The target is a NIPSNAP domain-containing protein from a Chloroflexota bacterium.

Target sequence: MAIVHRRTFFGKPGEGDKIIALLKQGEKLFIKFGMKYKARILSDYNSGRTDRIIWEWEVSSLGQLDADMEKAMKDPKAGAEFGAWFGKLTPLITHAEVDNLAVK

Starting nanobody, numbered sequentially rather than by an antibody scheme: EVQLVESGGGLVQPGGSLRLSCAASGVTFRNSFMGWFRQAPGKGREFVATHMIIKKRDRTNYADSVKGRFTISRDNAGNSVYLQMNSLRAEDTAVYYCLFNPFDFSASSREKPYWGQGTQVTVSS

Predicted starting complex, target first:
């Protein structure tokens, strides 16, 4: 348990709830294909940054994260399901920020 | 700057074919989500076909409404993506948009979906 991989999704106005729903679906999809991490989805609380959604997961190393994704992609069903899921997500956001944070 | 240049739209009879092209410049692909989306007047932008590359693996996916009629492909360098549209129907009439969304798991980064300007496809007799 060494690294928090954080993805911050900056949603277009009004899309935050759809992004949350898709991230919950994405988390189940990752688990289905063997990518089981301690994870959480965070939204704004009284900061005025509506439609910004954060998805965090803890990994032992970034190399293991890469290896787990490569293993998942050996199953053609994974590529199809990730592709469909990501196709629903990308029109809802303006961009995302990726941070890798060490647990102290 | 990343630029996407779309081409190949036009007017076609029902049952006809068109081939759309999208050339990306200003970026090299490593991990990316590419695809075609379409938008009819008064409707939201909808997914048509996607091509996802993670490491050396690529996978395609299609909306149910186009399966068996449309084929997405890319050139060997991965800088261009194509949509072969066969057996076109009136309901395929829309502006078609190319999407390129690079991503990286191993470094801190900003990931942005890049959209083309769109190309009109009109299917009418």
């Amino acid at each position: 348990m060494a690294i928090v991989h954080r993805r911050t999704f900056f949603g277009k106005p009004g899309e935050g709830d759809k992004i949350i729903a898709l991230l919950k679906q994405g988390e189940k999809l990752f688990i289905k294909f063997g990518m089981k991490y301690k994870a959480r989805i965070l939204s704004d609380y009284n900061s005025g940054r509506t439609d910004r959604i954060i998805w965090e997961w803890e990994v032992s190393s970034l190399g293991q994260l890469d290896a787990d994704m490569e293993k998942a992609m050996k199953d053609p069903k994974a590529g199809a399901e990730f592709g469909a899921w990501f196709g629903k997500l990308t029109p809802l956001i303006t961009h995302a920020e990726v941070d890798n944070l060490a647990v102290k | 700057e990343v630029q996407l240049v779309e081409s190949g739209g036009g007017l076609v009879q029902p049952g006809g074919s068109l081939r759309l092209s999208c050339a990306a410049s200003g970026v090299t692909f490593r991990n990316s989500f590419m695809g075609w989306f379409r938008q009819a007047p008064g409707k939201g932008r909808e997914f048509v076909a996607t091509h996802m590359i993670i490491k050396k693996r690529d996978r395609t996916n299609y909306a149910d409404s186009v399966k068996g009629r449309f084929t997405i492909s890319r050139d060997n360098a991965g800088n261009s993506v194509y949509l072969q549209m066969n057996s076109l129907r009136a309901e395929d009439t829309a502006v078609y948009y190319c999407l390129f969304n690079p991503f990286d798991f191993s470094a801190s980064s900003r990931e942005k979906p890049y959209w083309g300007q769109g190309t009109q496809v009109t299917v009418s007799s």

All structures and changes in binding described here are computed, not measured.

The first round combines F33Y in CDR1 with I54P in CDR2, and the variant shows far poorer predicted binding than the starting design. Originally, binder Phe33 rests on target Gly83, Phe86, Gly87 and Thr90, while Ile54 lies against target Met69 and Met73. The variant cannot be placed reliably on the target. A hydroxyl may crowd the first site, or proline may distort the loop, but the effects cannot be separated. Both replacements are dropped.

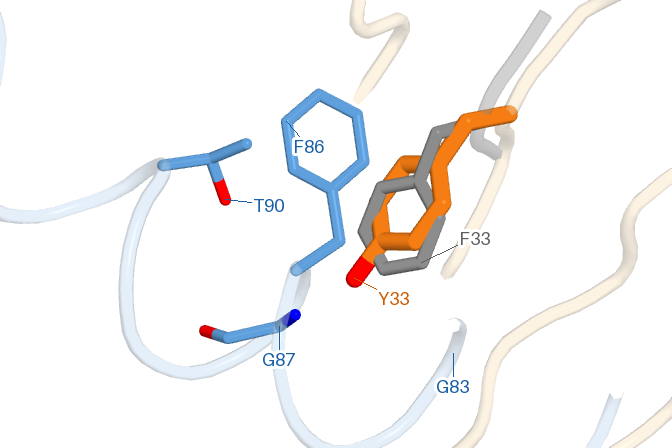
F33Y, overlaid on the earlier pose near target Gly83, Phe86, Gly87 and Thr90, with the old side chain gray, the new one orange and target residues blue. These views use one predicted model apiece and draw its polar contacts as dashes; the description keeps to bonds found in a majority of the models.

Carrying N101Y in CDR3, the binder is predicted to bind far better than the running best. Asn101 touches only target Phe86, whereas tyrosine reaches Thr90 too, probably covering this helix more fully. Elsewhere, binder Phe47 settles against target Ala84 and Gly87, and binder Lys55 forms a salt bridge with target Glu70. This variant becomes the running best.

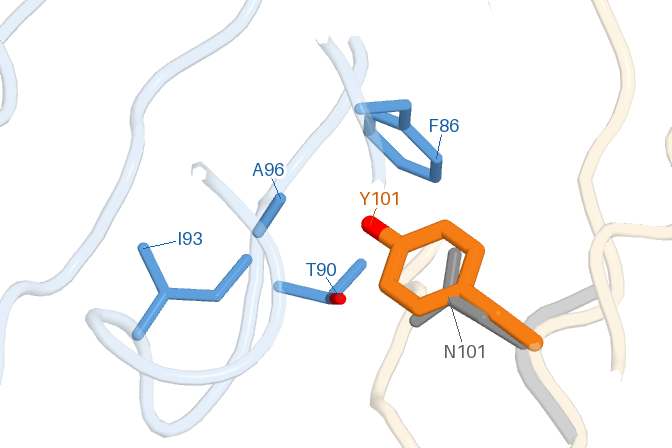
N101Y beside target Phe86, Thr90, Ile93 and Ala96.

Between the running best and a Y101F variant, the prediction favors the running best by a wide margin. Phenylalanine keeps the contacts with target Phe86 and Thr90 and adds Ile93, although binder Lys55 loses its bridge to target Glu70. Only a hydroxyl has been removed, so that group appears important, yet no hydrogen bond from it is seen to explain why. Tyr101 stays.

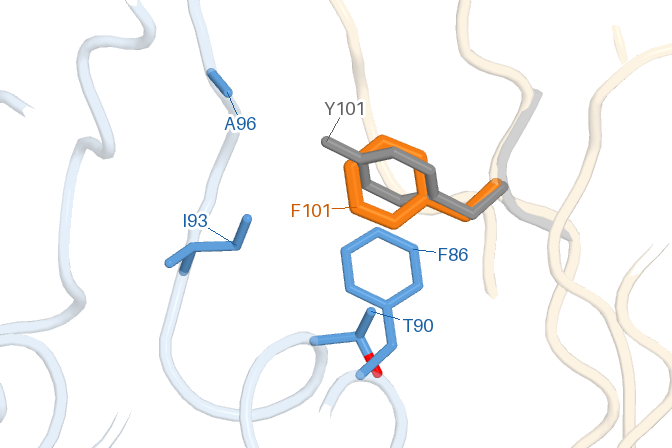
Y101F beside target Phe86, Thr90, Ile93 and Ala96.

The next round pairs I54Y with S109A, and predicted binding improves. Binder Tyr54 keeps isoleucine's contacts with target Met69 and Met73, adds Glu70 and hydrogen-bonds to Asp66. A ring with a polar tip plausibly suits this mix of methionines and acids. In CDR3, Ala109 retains serine's backbone hydrogen bond to target Val98, which needs no particular side chain. Neither replacement can take sole credit, and both are carried forward.

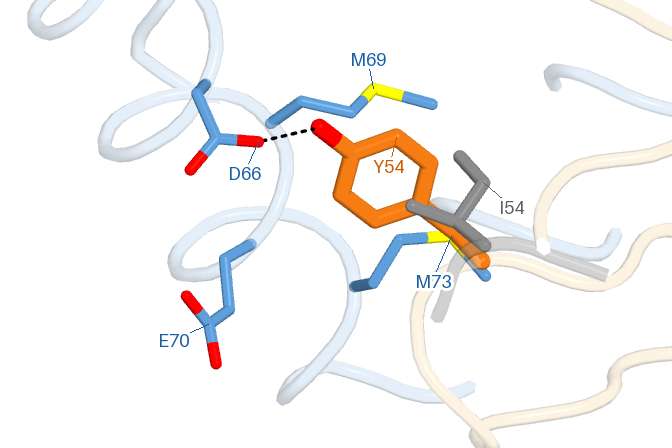
I54Y beside target Asp66, Met69, Glu70 and Met73.

The variant with Y101E and S106Y, both in CDR3, shows poorer predicted binding. Binder Ser106 only grazes the target, while Tyr106 lies against target Leu62, Gly63 and Asp66 and hydrogen-bonds to the last. Glu101 hydrogen-bonds to target Thr90 but gives up the ring's packing there and on Phe86. That loss may outweigh the new contacts, and neither replacement is kept.

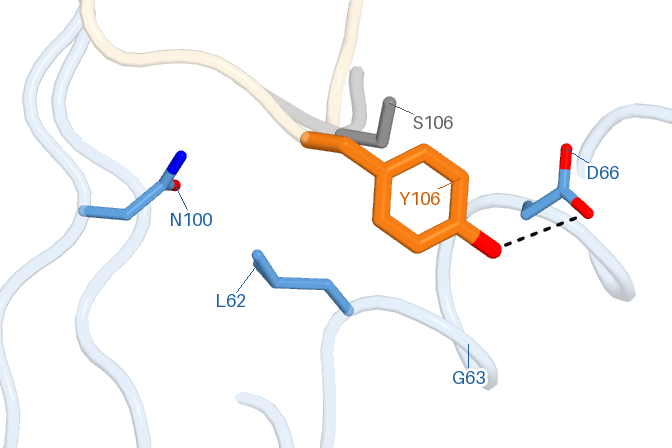
S106Y beside target Leu62, Gly63, Asp66 and Asn100.

With K56D in CDR2, the binder is expected to bind much like the running best. Neither lysine nor aspartate makes lasting contact with the target, which probably explains why reversing the charge matters so little. Lys56 stays.

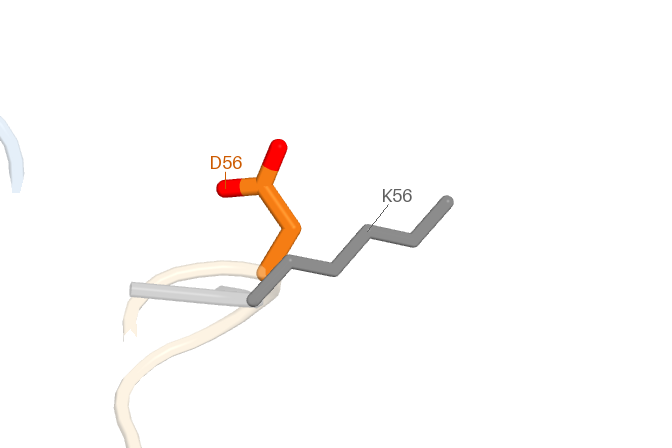
K56D, with no target residue close enough to draw.

Set against the running best, a variant carrying I53S, R57Y and D104T is the better predicted binder. Binder position 53 stays clear of the target with either residue. Tyr57 keeps arginine's contacts with target Met73 and Lys74, adds Glu70 and removes a positive charge beside that lysine. In CDR3, Asp104 merely brushes target Arg7, whereas Thr104 hydrogen-bonds to it through the backbone. Either of these two gains could contribute, and all three replacements enter the running best.

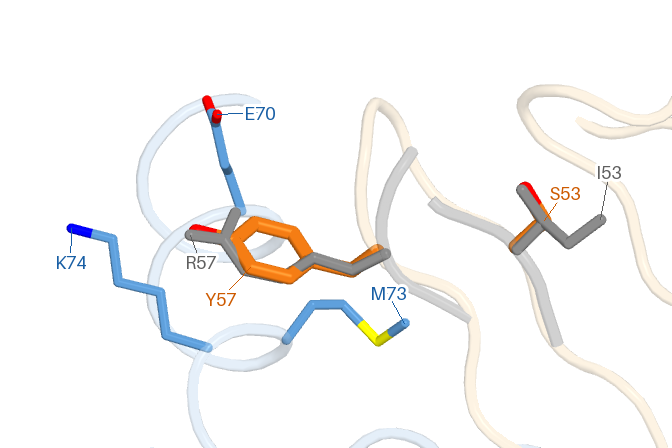
R57Y and I53S, with target Glu70, Met73 and Lys74.

Making F105I and S108K together in CDR3 leaves predicted binding about the same. Binder Ile105 covers target Leu65 and Met69 as phenylalanine does, suggesting that another hydrophobic residue can serve here. Lys108 turns serine's glancing contact into a salt bridge with target Asp99, without net benefit. The pair is set aside.

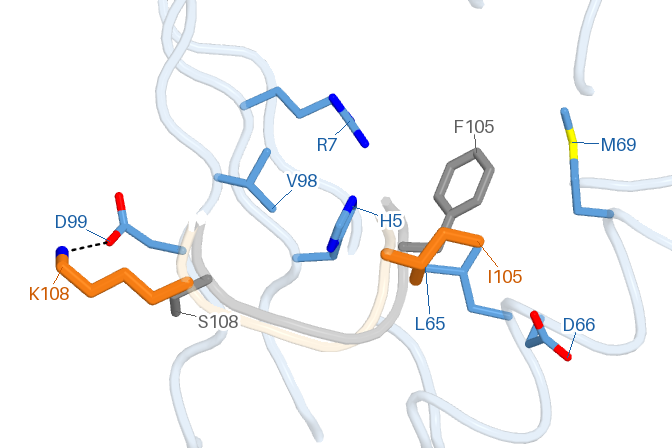
F105I and S108K, with target residues including Leu65, Met69 and Asp99.

A variant combining Y54F, F105R and E111G shows weaker modelled binding. Binder Phe54 keeps tyrosine's packing but cannot hydrogen-bond to target Asp66. Arg105 forms a salt bridge with that aspartate while abandoning target Leu65 and Met69. In CDR3, Gly111 preserves glutamate's backbone bond to target Ala96 but loses its salt bridge with Arg7 and its packing on Val98. Any of these losses might be responsible, and all three replacements are discarded.

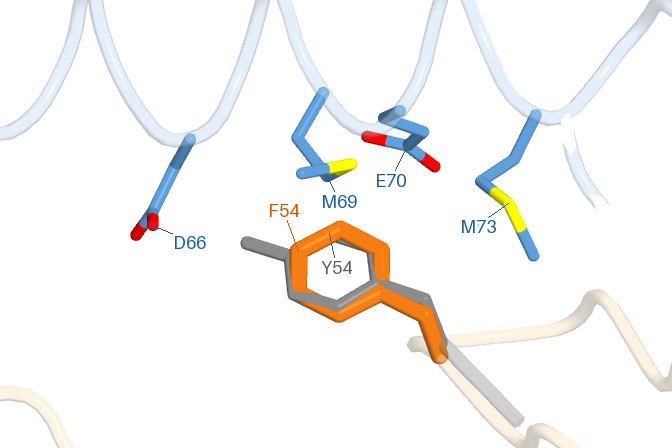
Y54F beside target Asp66, Met69, Glu70 and Met73.

Carrying L99Y and Y101W in CDR3, the binder is predicted to bind far worse than the running best. Binder Leu99 skims target Thr90, while Tyr99 finds no stable partner. Trp101 holds target Phe86 and Thr90 and adds Ile93, but binder Phe33 comes away from target Gly83, Gly87 and Thr90. The extra bulk may pry this part of the interface apart, and neither replacement is retained.

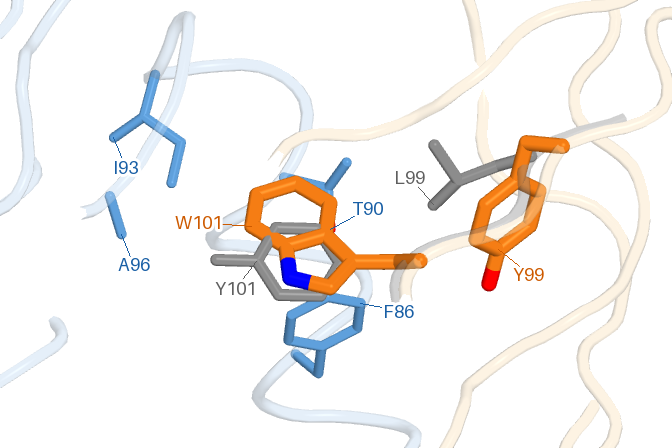
Y101W and L99Y, with target Phe86, Thr90, Ile93 and Ala96.

Of the running best and a variant with Y54Q and R59G in CDR2, neither is the better predicted binder. Binder Gln54 preserves the hydrogen bond to target Asp66 and the contacts with both methionines, though not Glu70, so a ring may be optional. Gly59 forfeits arginine's hydrogen bonds to the backbone of target Met73 and Lys74 and most of its packing, suggesting that these contribute little. The running best stands.

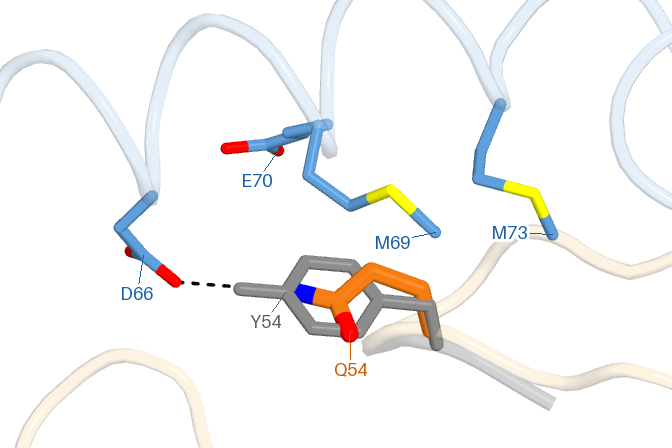
Y54Q beside target Asp66, Met69, Glu70 and Met73.

Replacing both CDR2 tyrosines, with Y54R and Y57H, weakens predicted binding. Binder Arg54 makes a salt bridge with target Asp66, and His57 hydrogen-bonds to target Glu70, but neither packs against Glu70 as the tyrosines do. Binder Lys55 also loses its bridge to that glutamate, perhaps because a second positive charge now sits next door. Both tyrosines stay.

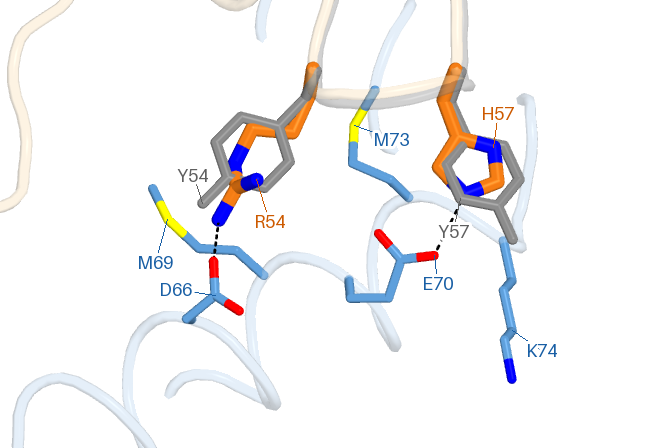
Y54R and Y57H, with target Asp66, Met69, Glu70, Met73 and Lys74.

The variant with Y54F, Y57S and Y101R shows poorer predicted binding. Binder Phe54 again lacks the hydrogen bond to target Asp66, and the small Ser57 keeps only Met73 of tyrosine's partners. Arg101 still touches target Phe86 but leaves Thr90 and brings a like charge near Arg7. With several plausible causes, no single replacement can be blamed, and none is kept.

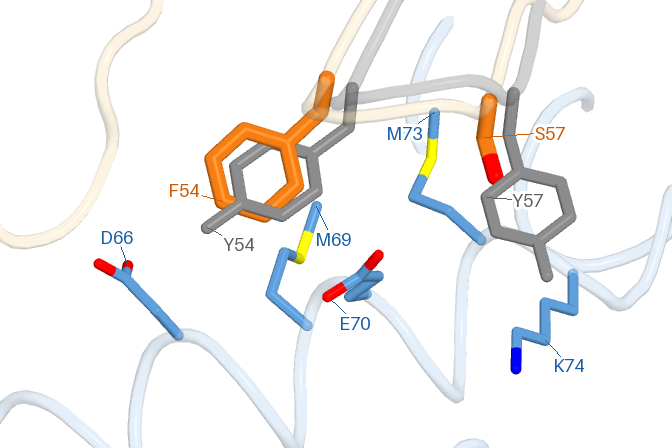
Y54F and Y57S, with target Asp66, Met69, Glu70, Met73 and Lys74.

With L99Y and E111D, the binder is expected to bind far worse than the running best. Binder Asp111 retains the salt bridge to target Arg7 and the backbone bond to Ala96, but no longer packs on Val98. Tyr99 again finds no partner, and binder Phe33 again loses target Gly87 and Thr90. The repetition casts suspicion on L99Y, though it is never tested alone. Both replacements are dropped.

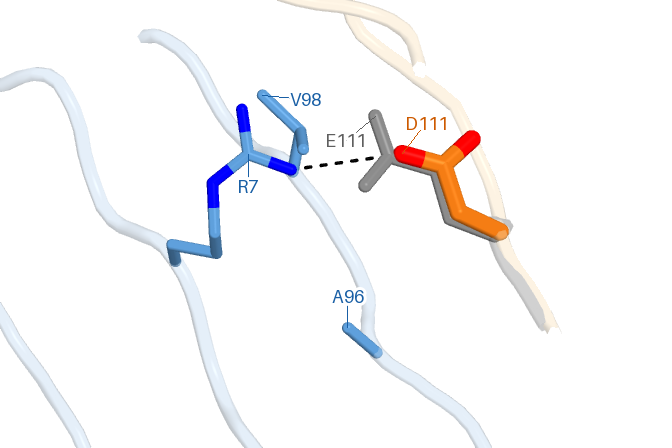
E111D beside target Arg7, Ala96 and Val98.

Between the running best and an E111N variant, the running best is the stronger predicted binder. Binder Asn111 still touches target Val98 but loses both the Arg7 salt bridge and the backbone bond to Ala96. Binder Ala109 also loses its backbone bond to Val98. Glutamate's charge and length together probably help hold CDR3 along this target strand, and Glu111 stays.

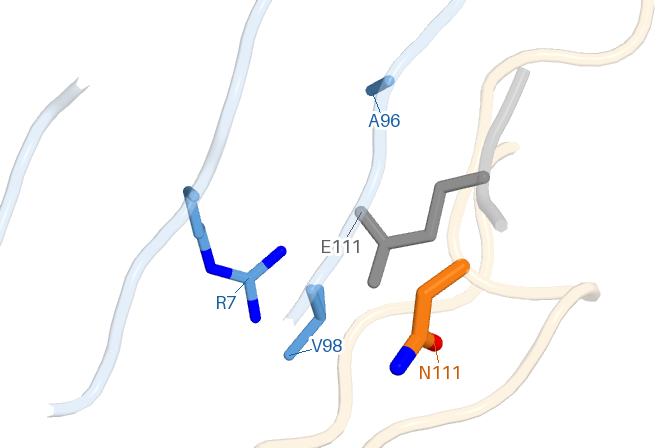
E111N beside target Arg7, Ala96 and Val98.

For S108G, the prediction is essentially unchanged binding. Binder Ser108 only brushes target Val98, Asp99 and Asn100, and glycine still skims Val98 and Asn100. This side chain seems to contribute little, and serine is retained.

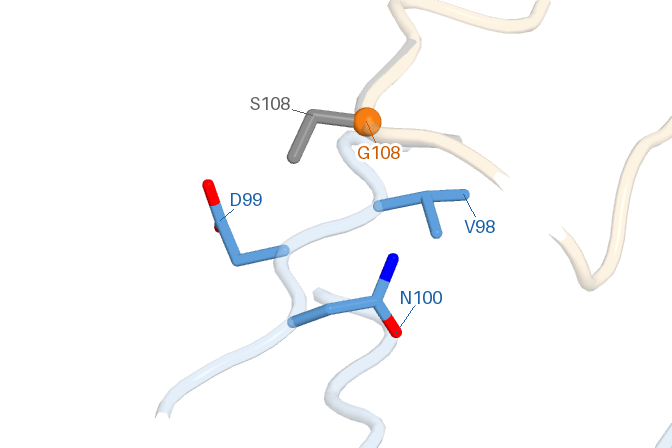
S108G beside target Val98, Asp99 and Asn100.

The R59Q variant shows about the same predicted binding as the running best. Binder Gln59 keeps the hydrogen bond to the backbone of target Met73 and the packing on Pro76 and Gly79, but loses the bond to Lys74. As with glycine earlier, arginine appears dispensable here, though it stays for want of a gain.

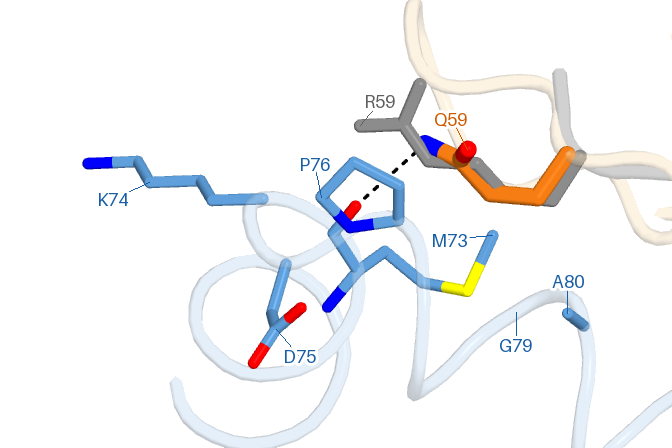
R59Q beside target residues including Met73, Lys74, Pro76 and Gly79.

The best design overall carries I53S, I54Y, R57Y, N101Y, D104T and S109A. It has a confidently modelled interface and is predicted to bind far better than the starting nanobody.

Final sequence: EVQLVESGGGLVQPGGSLRLSCAASGVTFRNSFMGWFRQAPGKGREFVATHMSYKKYDRTNYADSVKGRFTISRDNAGNSVYLQMNSLRAEDTAVYYCLFYPFTFSASAREKPYWGQGTQVTVSS

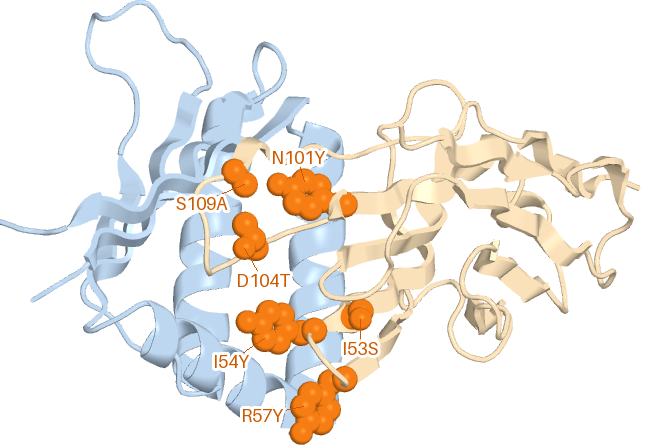
The final complex, with the target pale blue, the binder pale orange and side chains that differ from the start as orange spheres.

Against this target, the predictions favor three anchoring regions. The first is the helix around target Phe86 and Thr90, best met by tyrosine at binder position 101, with Phe33, Phe37 and Phe47 packed alongside. Even phenylalanine is a poor substitute for that tyrosine, and bulky replacements including L99Y accompany large predicted losses.

The second runs from target Leu65 to Lys74. Here the predictions favor a neutral side chain at binder position 54 that both packs and hydrogen-bonds to target Asp66, tyrosine at 57, Lys55 facing the acids and a hydrophobic residue at 105, although the evidence comes from combined replacements.

The third is the strand around target Ala96 and Val98, where CDR3 pairs backbone to backbone and binder Glu111 reaches target Arg7. Shortening or neutralizing that glutamate is best avoided. Binder positions 56, 59 and 108 appear tolerant, and extra salt bridges bring no predicted gain in variants that give up existing packing.